Scientist: The target is a hydrogenase from Campylobacterales, possibly just one domain of it: MSEDIKVLEAKVANLLQFFAKDDYSKNKVAPHIAKVSLEMNHLYQDLGFKSRVEMGKYMSEHFPKLSRMKPKETLWKKYLYDLILETAPACAECRDQDTCFACRV

The starting antibody Fv, with heavy (HC) and light (LC) chains each numbered sequentially, is: VH: QVQLVQSGAEVKKPGSSVKVSCKASGGSSSFSDSILSWVRQAPGQGLEWMGGIIPRFGATNYAQKFQGRVTITADESTSTAYMELSSLRSEDTAVYYCARETLSGYIDVWGQGTTVTVSS VL: DIQMTQSPSSVSTSVGDRVTITCRASQDIKKYLAWYQQKPGKAPKLLIYDADNLESGVPSRFSGSGSGTDFTLTISTLQPEDFATYYCQQYYTPPYTFGGGTKVDIK

Predicted complex (target, then binder):
Amino acid sequence: MSEDIKVLEAKVANLLQFFAKDDYSKNKVAPHIAKVSLEMNHLYQDLGFKSRVEMGKYMSEHFPKLSRMKPKETLWKKYLYDLILETAPACAECRDQDTCFACRV
Amino acid sequence: QVQLVQSGAEVKKPGSSVKVSCKASGGSSSFSDSILSWVRQAPGQGLEWMGGIIPRFGATNYAQKFQGRVTITADESTSTAYMELSSLRSEDTAVYYCARETLSGYIDVWGQGTTVTVSS
Amino acid sequence: DIQMTQSPSSVSTSVGDRVTITCRASQDIKKYLAWYQQKPGKAPKLLIYDADNLESGVPSRFSGSGSGTDFTLTISTLQPEDFATYYCQQYYTPPYTFGGGTKVDIK
């Protein structure tokens, strides 16, 4: 795993921990999502949710302000990486995130 | 306890830009962990949220009305946020407030305000 | 954008009176609503957050109620220092819009 991947994981974790509503969200949920966000499929799939709606409810439960800030049409993985000014590993080689399999968000 | 101190009044011509500063003081470790926003109030009018920044991440969010004209930045080393509004018009004449948002989103601390007058 | 409609726009009243100000959101904002007081030439001051929680240092004659779309600020026994303009603000989703204000004046 490259040094760049470790930096991305840390930035995503730090962002989520900033918005965590409680210690469980901060110490368990945030690090887990940060690690999984490095994977190559859609974030909801890699987290084990059946739908984006189900993941959205989970995010609202643990990170309520962050969830309210997110535009409805923006997908979660893209949103997290936009906020830290980075590109997710799944999207690093993709020029068109809306139509490219590799840009799984 | 935390105070937000803004730069002084400005008089500007239409088409120019203004940059207002907002320094956090009296609070110890809170600037980088703050969410700072800007709210303006035209003479005799109500309050209008313009946008905000999270200094720790540099992440910004702008009201669509100001998208493309407003730039909000922060300097953690000086505990100072900035709002720059470009292509000024007479209707941009207002008092500009910096504000600290809580994590819930309401404003618990307001700066004293900076009067910006746009006239030819 | 969520529109916030305040009423009345002004009220003329006397010290000791009960004052009620309403705020309506154009969509469900849960309890993500704050009330601010502003006196001429001054910055706004937080009174109520999350619809019904009194900010520290704010007198108990101020109270808030409501959820969803309909919210109320009540001043139970108006004092001379309460003549001001009052604003509601939603912070459910950006942009965090304000109501148009309610000016409370002496009769």
């Amino acid at each position: 795993m490259s040094e760049d991947i470790k930096v991305l994981e840390a930035k995503v974790a730090n962002l989520l921990q900033f918005f965590a509503k409680d210690d469980y969200s901060k110490n368990k949920v945030a690090p887990h999502i940060a690690k999984v966000s490095l994977e190559m499929n859609h974030l909801y799939q890699d987290l084990g949710f059946k739908s984006r709606v189900e993941m959205g409810k989970y995010m609202s439960e643990h990170f309520p302000k962050l969830s309210r800030m997110k535009p409805k049409e923006t997908l979660w993985k893209k949103y997290l990486y936009d906020l830290i000014l980075e590109t997710a590993p799944a999207c690093a080689e993709c020029r068109d995130q809306d139509t490219c399999f590799a840009c799984r968000v | 306890q935390v105070q937000l101190v803004q730069s002084g009044a400005e008089v500007k011509k239409p088409g120019s830009s203004v940059k207002v500063s907002c320094k956090a003081s009296g609070g110890s470790s809170s600037f980088s962990d703050s969410i700072l926003s800007w709210v303006r109030q035209a003479p005799g009018q109500g309050l209008e949220w313009m946008g905000g920044i999270i200094p720790r991440f540099g992440a910004t969010n702008y009201a669509q009305k100001f998208q493309g004209r407003v730039t909000i930045t922060a300097d953690e080393s000086t505990s100072t946020a900035y709002m720059e509004l470009s292509s000024l018009r007479s209707e941009d004449t207002a008092v500009y407030y910096c504000a600290r948002e809580t994590l819930s989103g309401y404003i618990d601390v307001w700066g004293q305000g900076t009067t910006v007058t746009v006239s030819s | 954008d969520i529109q916030m409609t305040q009423s009345p726009s002004s009220v003329s009243t006397s010290v000791g009176d009960r004052v009620t100000i309403t705020c309506r959101a154009s969509q469900d904002i849960k309890k993500y609503l704050a009330w601010y007081q502003q006196k001429p030439g001054k910055a706004p001051k937080l009174l109520i957050y999350d619809a019904d929680n009194l900010e520290s240092g704010v007198p108990s004659r101020f109270s808030g109620s409501g959820s969803g779309t309909d919210f109320t600020l009540t001043i139970s026994t108006l004092q001379p220092e309460d003549f001001a303009t009052y604003y509601c603000q939603q912070y459910y989703t950006p942009p965090y819009t304000f109501g148009g204000g309610t000016k409370v004046d002496i009769k």

Colleague: Every structure and binding outcome here comes from computation, not from experiment.

Scientist: What does HC L103D, in CDR-H3, do?

Colleague: It is predicted to leave binding about the same, so the starting design remains the current lead. Leucine rests against target F18, whereas aspartate makes a backbone hydrogen bond to target K65. HC T102 gains a similar bond, and HC I35 loses its contact with that lysine. The gains and losses may cancel.

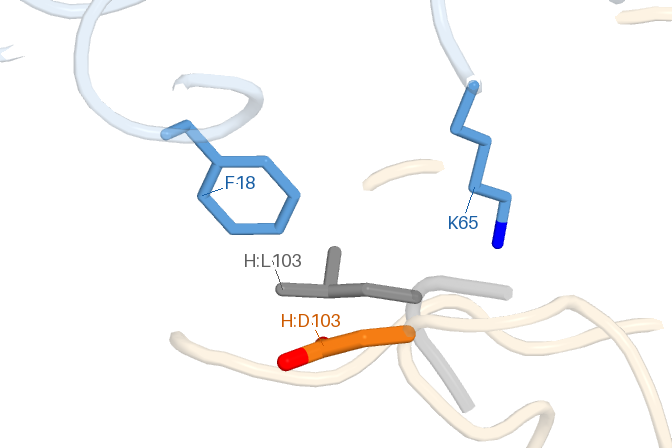
HC L103D is shown with the old side chain in gray, the new one in orange, and target F18 and K65 in blue. Here and below, any dashes link polar atoms that lie close in one sampled model; the description keeps to bonds found in a majority of the models.

Scientist: What about HC A59V+S104W, in CDR-H2 and CDR-H3?

Colleague: That pair is expected to hurt badly. The alanine sits against target L83 and the serine has a backbone hydrogen bond to target R68, but the variant cannot be placed reliably on the target. Added bulk may cause crowding at either position.

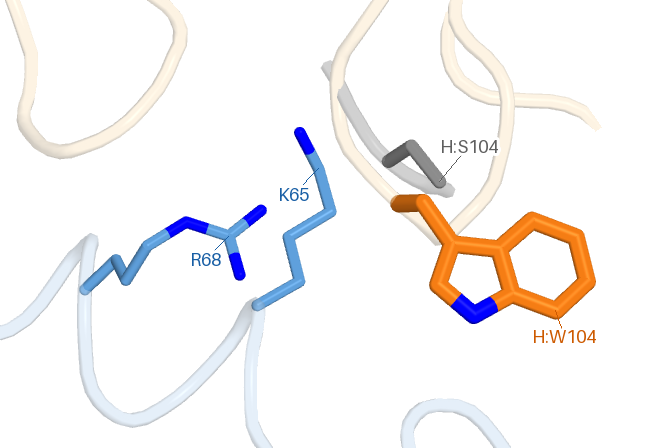
HC S104W is shown with target K65 and R68.

Scientist: And LC Y92W, in CDR-L3?

Colleague: Little change is predicted, and tyrosine stays. Both residues lie against target R68 and form a backbone hydrogen bond to it, which suggests that either aromatic ring can do the job.

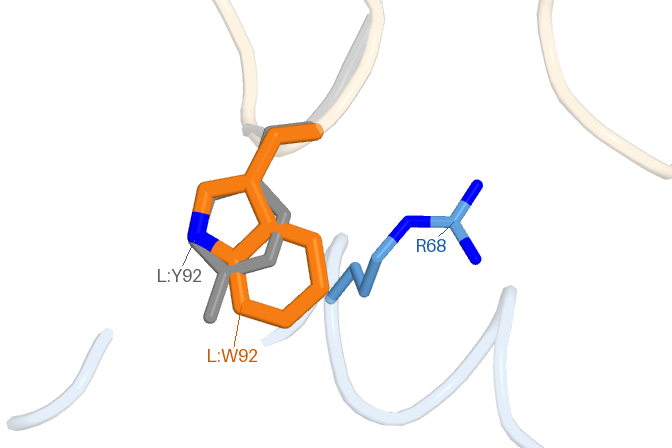
LC Y92W appears beside target R68.

Scientist: How does HC D33V, in CDR-H1, fare?

Colleague: It is predicted to weaken binding greatly. The aspartate only grazes target F18, yet with valine there is no dependable model of the complex. So faint a contact doesn't explain the result.

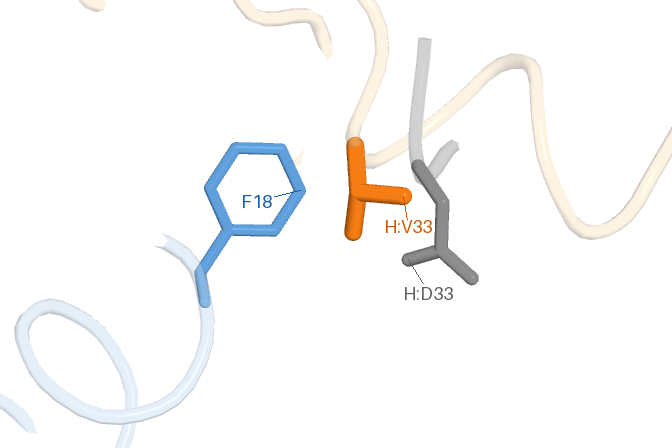
HC D33V is laid onto the earlier design's pose, near target F18.

Scientist: What happens with LC Y32H, in CDR-L1?

Colleague: This swap is also expected to hurt a great deal. Tyrosine leans on target R68, while the histidine variant has no trustworthy placement. The smaller ring may support the long arginine side chain less well.

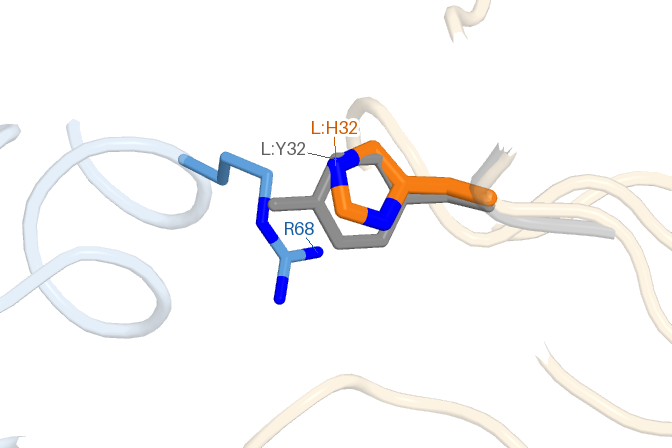
LC Y32H is overlaid on the earlier design's pose, with target R68.

Scientist: And HC S32L, in CDR-H1?

Colleague: It is expected to help, and the variant becomes the current lead. Serine has no consistent contact with the target, and leucine just brushes target F18. A nonpolar side chain could suit that ring, though such a light touch is a thin explanation.

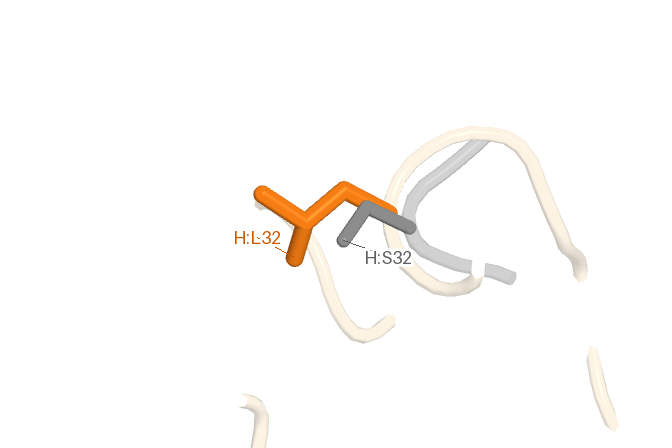
HC S32L is shown with no target residue close enough to draw.

Scientist: What does HC L103D do on top of HC S32L?

Colleague: Here it is predicted to strengthen binding, so it joins the current lead. In this background the leucine at HC 103 contacts target F19, and its replacement lightly touches target K65. HC I35 trades target K65 for F19, while HC T102 gains a backbone hydrogen bond to the lysine. Perhaps isoleucine covers the ring that leucine leaves, while the acid suits the nearby positive charge. A swap that is neutral in one background can matter in another.

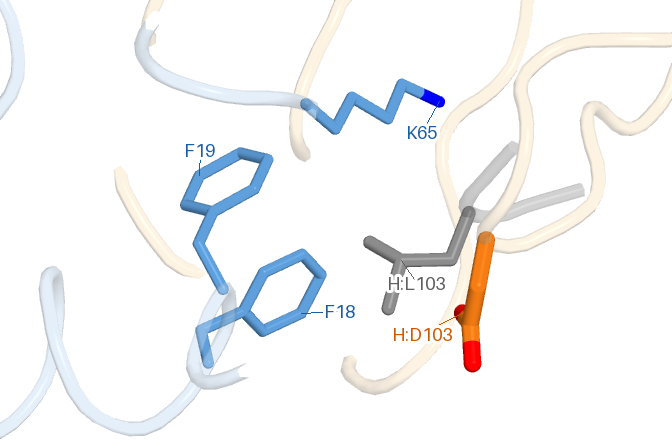
HC L103D is shown among target F18, F19 and K65.

Scientist: How about HC A59G+N61W, both in CDR-H2?

Colleague: Together they are predicted to strengthen binding greatly, and both enter the current lead. Where alanine rests on target L83, glycine forms a hydrogen bond with it, backbone to backbone. Asparagine has no lasting contact, but tryptophan nestles against target F19, M69 and L83 and hydrogen-bonds to target Y79. Its broad ring and NH donor seem well matched to a greasy patch with a polar partner.

Elsewhere, HC F57 reaches target I84, HC D103 gains a backbone hydrogen bond to target K65, and LC T93 meets target R68. HC I35 leaves target F18, and HC S104 and LC Y91 lose their backbone bonds to target R68. Neither swap can take the credit alone.

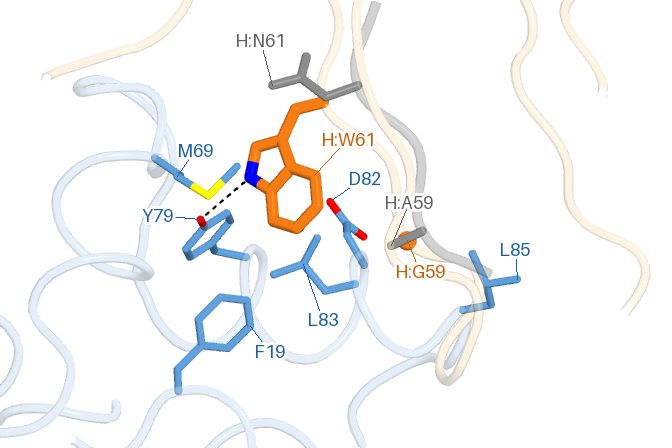
HC A59G+N61W is shown with target F19, M69, Y79, D82, L83 and L85.

Scientist: What comes of HC W61K + LC P94V, in CDR-H2 and CDR-L3?

Colleague: They are expected to hurt severely. Lysine keeps the contact with target M69 but gives up target F19, L83 and the hydrogen bond to Y79. Valine touches target M69, as proline does. HC I35 regains target F18, and HC S104 bonds to target R68 again as LC T93 leaves it. Losing the ring is the likelier cause, though the swaps aren't separated.

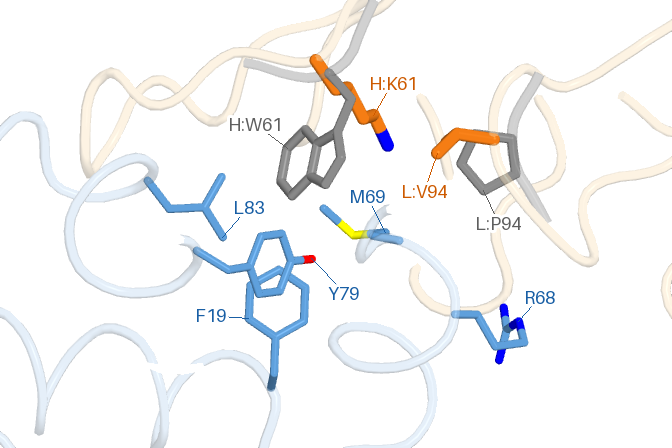
HC W61K + LC P94V appears with target F19, R68, M69, Y79 and L83.

Scientist: And HC F57Y, in CDR-H2?

Colleague: Binding is predicted to weaken sharply. Phenylalanine fits against target N14, L15, F18 and I84. Tyrosine adds a hydrogen bond to the backbone of target N14 but loses F18 while keeping the rest. Accommodating the hydroxyl may pull the ring away from its aromatic partner.

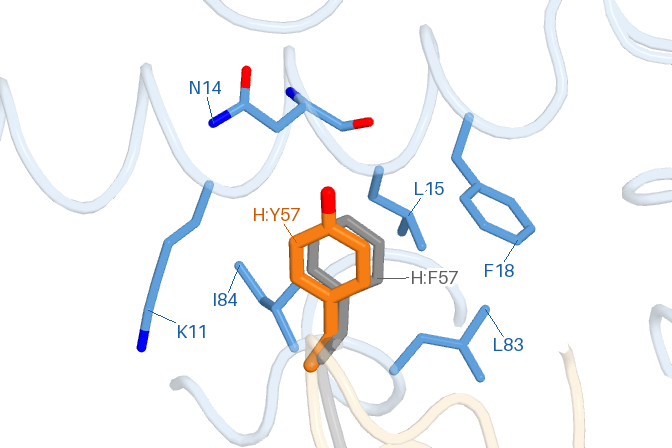
HC F57Y is shown with target K11, N14, L15, F18, L83 and I84.

Scientist: What about HC F57Y + LC T93A, which adds a CDR-L3 swap?

Colleague: Against the current lead, this too is expected to hurt greatly. Tyrosine makes the same trade as before, and alanine only skims target R68, where threonine sits snugly. The tyrosine alone is enough for a large predicted loss, so the alanine's share is unclear.

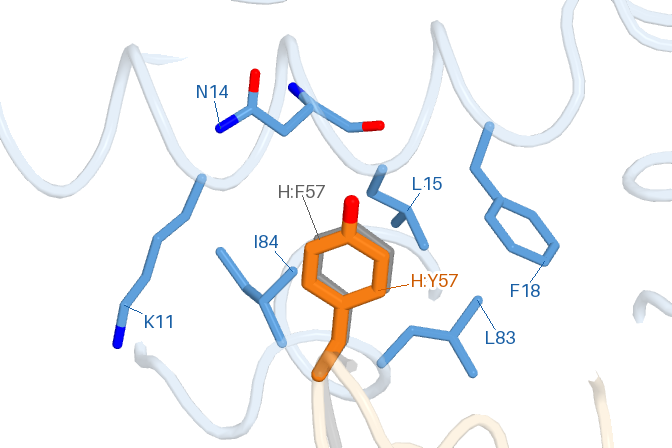
HC F57Y in this variant is drawn with target K11, N14, L15, F18, L83 and I84.

Scientist: And HC F57I?

Colleague: It is predicted to weaken binding, though less than tyrosine does. Isoleucine holds on to target L15 and I84 but loses N14 and F18, while HC I35 picks up target F18. Both replacements lose their own contact with that ring, which suggests that phenylalanine's shape matters as well as its greasiness.

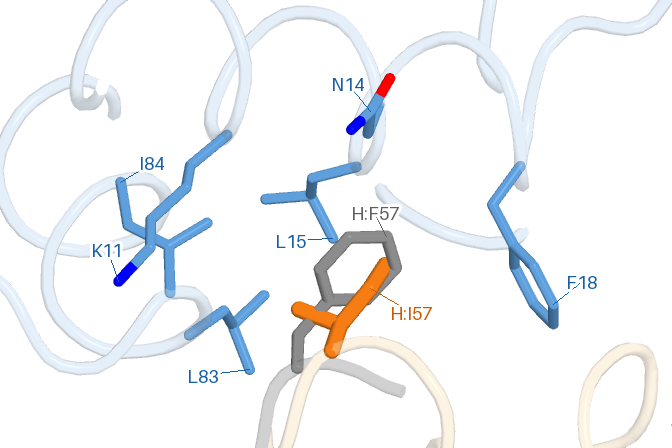
HC F57I appears among target K11, N14, L15, F18, L83 and I84.

Scientist: How does HC G105I + LC Y96K, in CDR-H3 and CDR-L3, turn out?

Colleague: The pair is expected to hurt. Glycine grazes target K65, whereas isoleucine presses on target M69. Tyrosine brushes both, and lysine only the methionine. HC W61 and LC T93 gain hydrogen bonds to the backbones of target M69 and R68, respectively. However, HC W61 loses target F19, HC T102 its backbone bond to target K65, and LC Y32 its hydrogen bond to target R68. Either the bulk or a positive charge near a basic surface could be responsible.

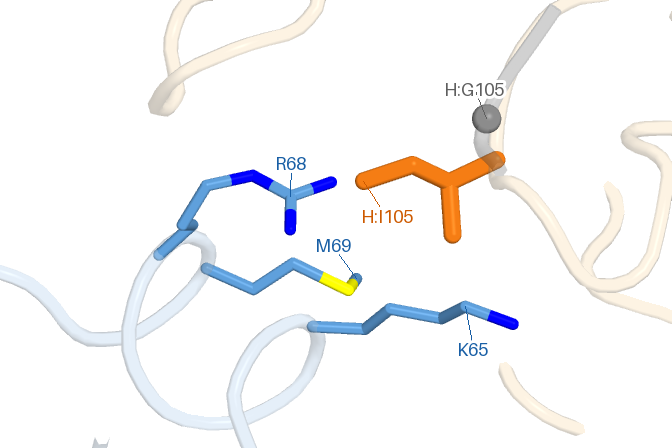
HC G105I is shown with target K65, R68 and M69.

Scientist: What does HC D33H, in CDR-H1, do?

Colleague: It is expected to make little difference, so aspartate stays. Both residues only just reach target F18. Given the valine result in the starting design, this position may prefer a polar residue or dislike branching near the backbone.

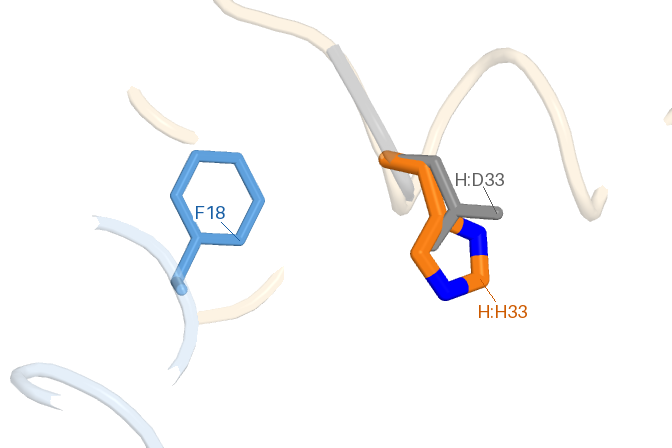
HC D33H appears near target F18.

Scientist: And HC S34L+T60W, in CDR-H1 and CDR-H2?

Colleague: That variant is predicted to weaken binding a lot. Leucine loses serine's faint touch on target F18, and tryptophan, like threonine, hardly meets target L83. HC I35 moves from target F19 to F18. The larger side chains may disturb the loops, but these contacts don't account for the size of the loss.

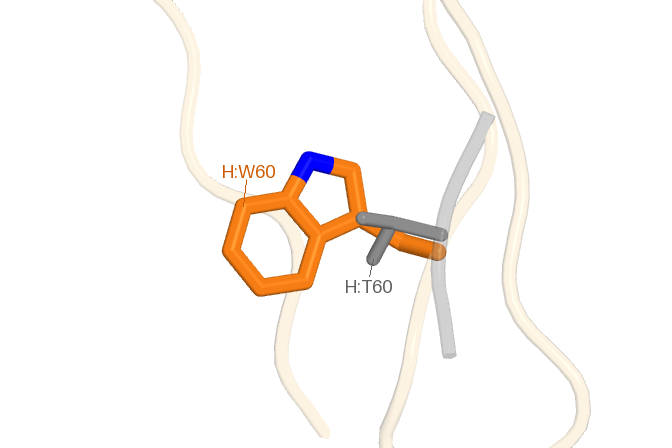
HC T60W is shown with no target residue near enough to draw.

Scientist: What about HC S104R+G105V, in CDR-H3?

Colleague: They are expected to hurt badly. Serine lightly touches target K65 and R68, while arginine finds no stable partner. Valine bears on target K65, which glycine only grazes. HC I35 gains target F18, but HC W61 loses target F19 and its hydrogen bond to target Y79. Both variants that enlarge HC G105 disturb the tryptophan, hinting at crowding, although neither isolates that swap and arginine could add charge repulsion.

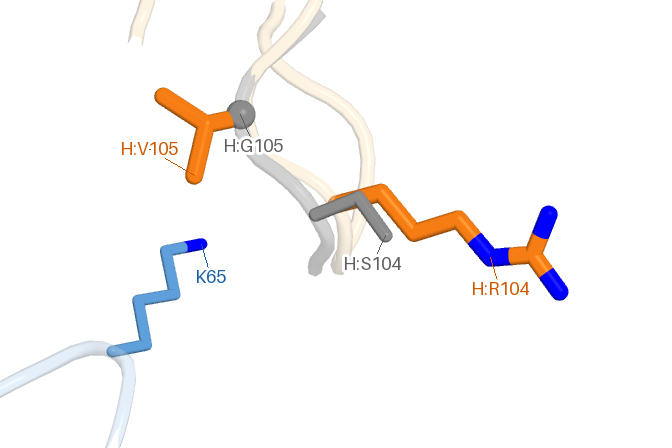
HC S104R+G105V is shown with target K65.

Scientist: And HC I54G, in CDR-H2?

Colleague: It is predicted to weaken binding greatly. Isoleucine covers target F18 and F19, while glycine scarcely reaches F18, and the antibody shifts position. HC F57 loses target N14 and L15, and HC I35 trades target F19 for F18. HC R56 now touches target D22 and hydrogen-bonds to the backbone of target K21, apparently without compensating. The isoleucine probably anchors the loop.

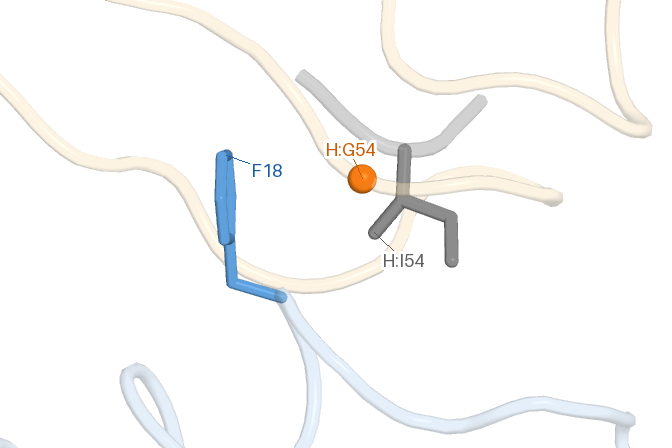
HC I54G is shown with target F18, with the old binder laid onto the new pose.

Scientist: Which design comes out best overall?

Colleague: The one carrying HC S32L+A59G+N61W+L103D, which is predicted to bind far better than the start and has a confidently modelled interface: VH: QVQLVQSGAEVKKPGSSVKVSCKASGGSSSFLDSILSWVRQAPGQGLEWMGGIIPRFGGTWYAQKFQGRVTITADESTSTAYMELSSLRSEDTAVYYCARETDSGYIDVWGQGTTVTVSS VL: DIQMTQSPSSVSTSVGDRVTITCRASQDIKKYLAWYQQKPGKAPKLLIYDADNLESGVPSRFSGSGSGTDFTLTISTLQPEDFATYYCQQYYTPPYTFGGGTKVDIK

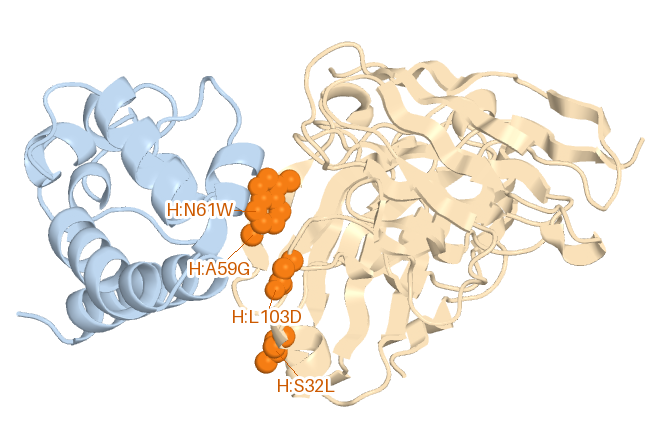
The whole final complex shows the target in pale blue, the binder in pale orange, and side chains that differ from the start as orange spheres.

Scientist: So what does this target want from a binder?

Colleague: The predictions favor a hydrophobic CDR-H2 against target L15, F18, F19, M69, L83 and I84. That means isoleucine at HC 54, phenylalanine at HC 57, and glycine at HC 59 paired with tryptophan at HC 61, which also hydrogen-bonds to target Y79. In CDR-H1, HC I35 covers target F19, and leucine is preferred to serine at HC 32.

Target K65 takes polar partners: a salt bridge from HC E101 and backbone hydrogen bonds from HC T102 and D103. Target R68 is held by tyrosine at LC 32, an aromatic ring at LC 92 and threonine at LC 93, while LC P94 rests on target M69.

The predictions argue against removing the HC I54 side chain, putting tyrosine or isoleucine at HC 57, valine at HC 33, or histidine at LC 32. Less certainly, since the evidence comes from paired swaps, they also disfavor lysine at HC 61 and extra bulk at HC 104 and 105.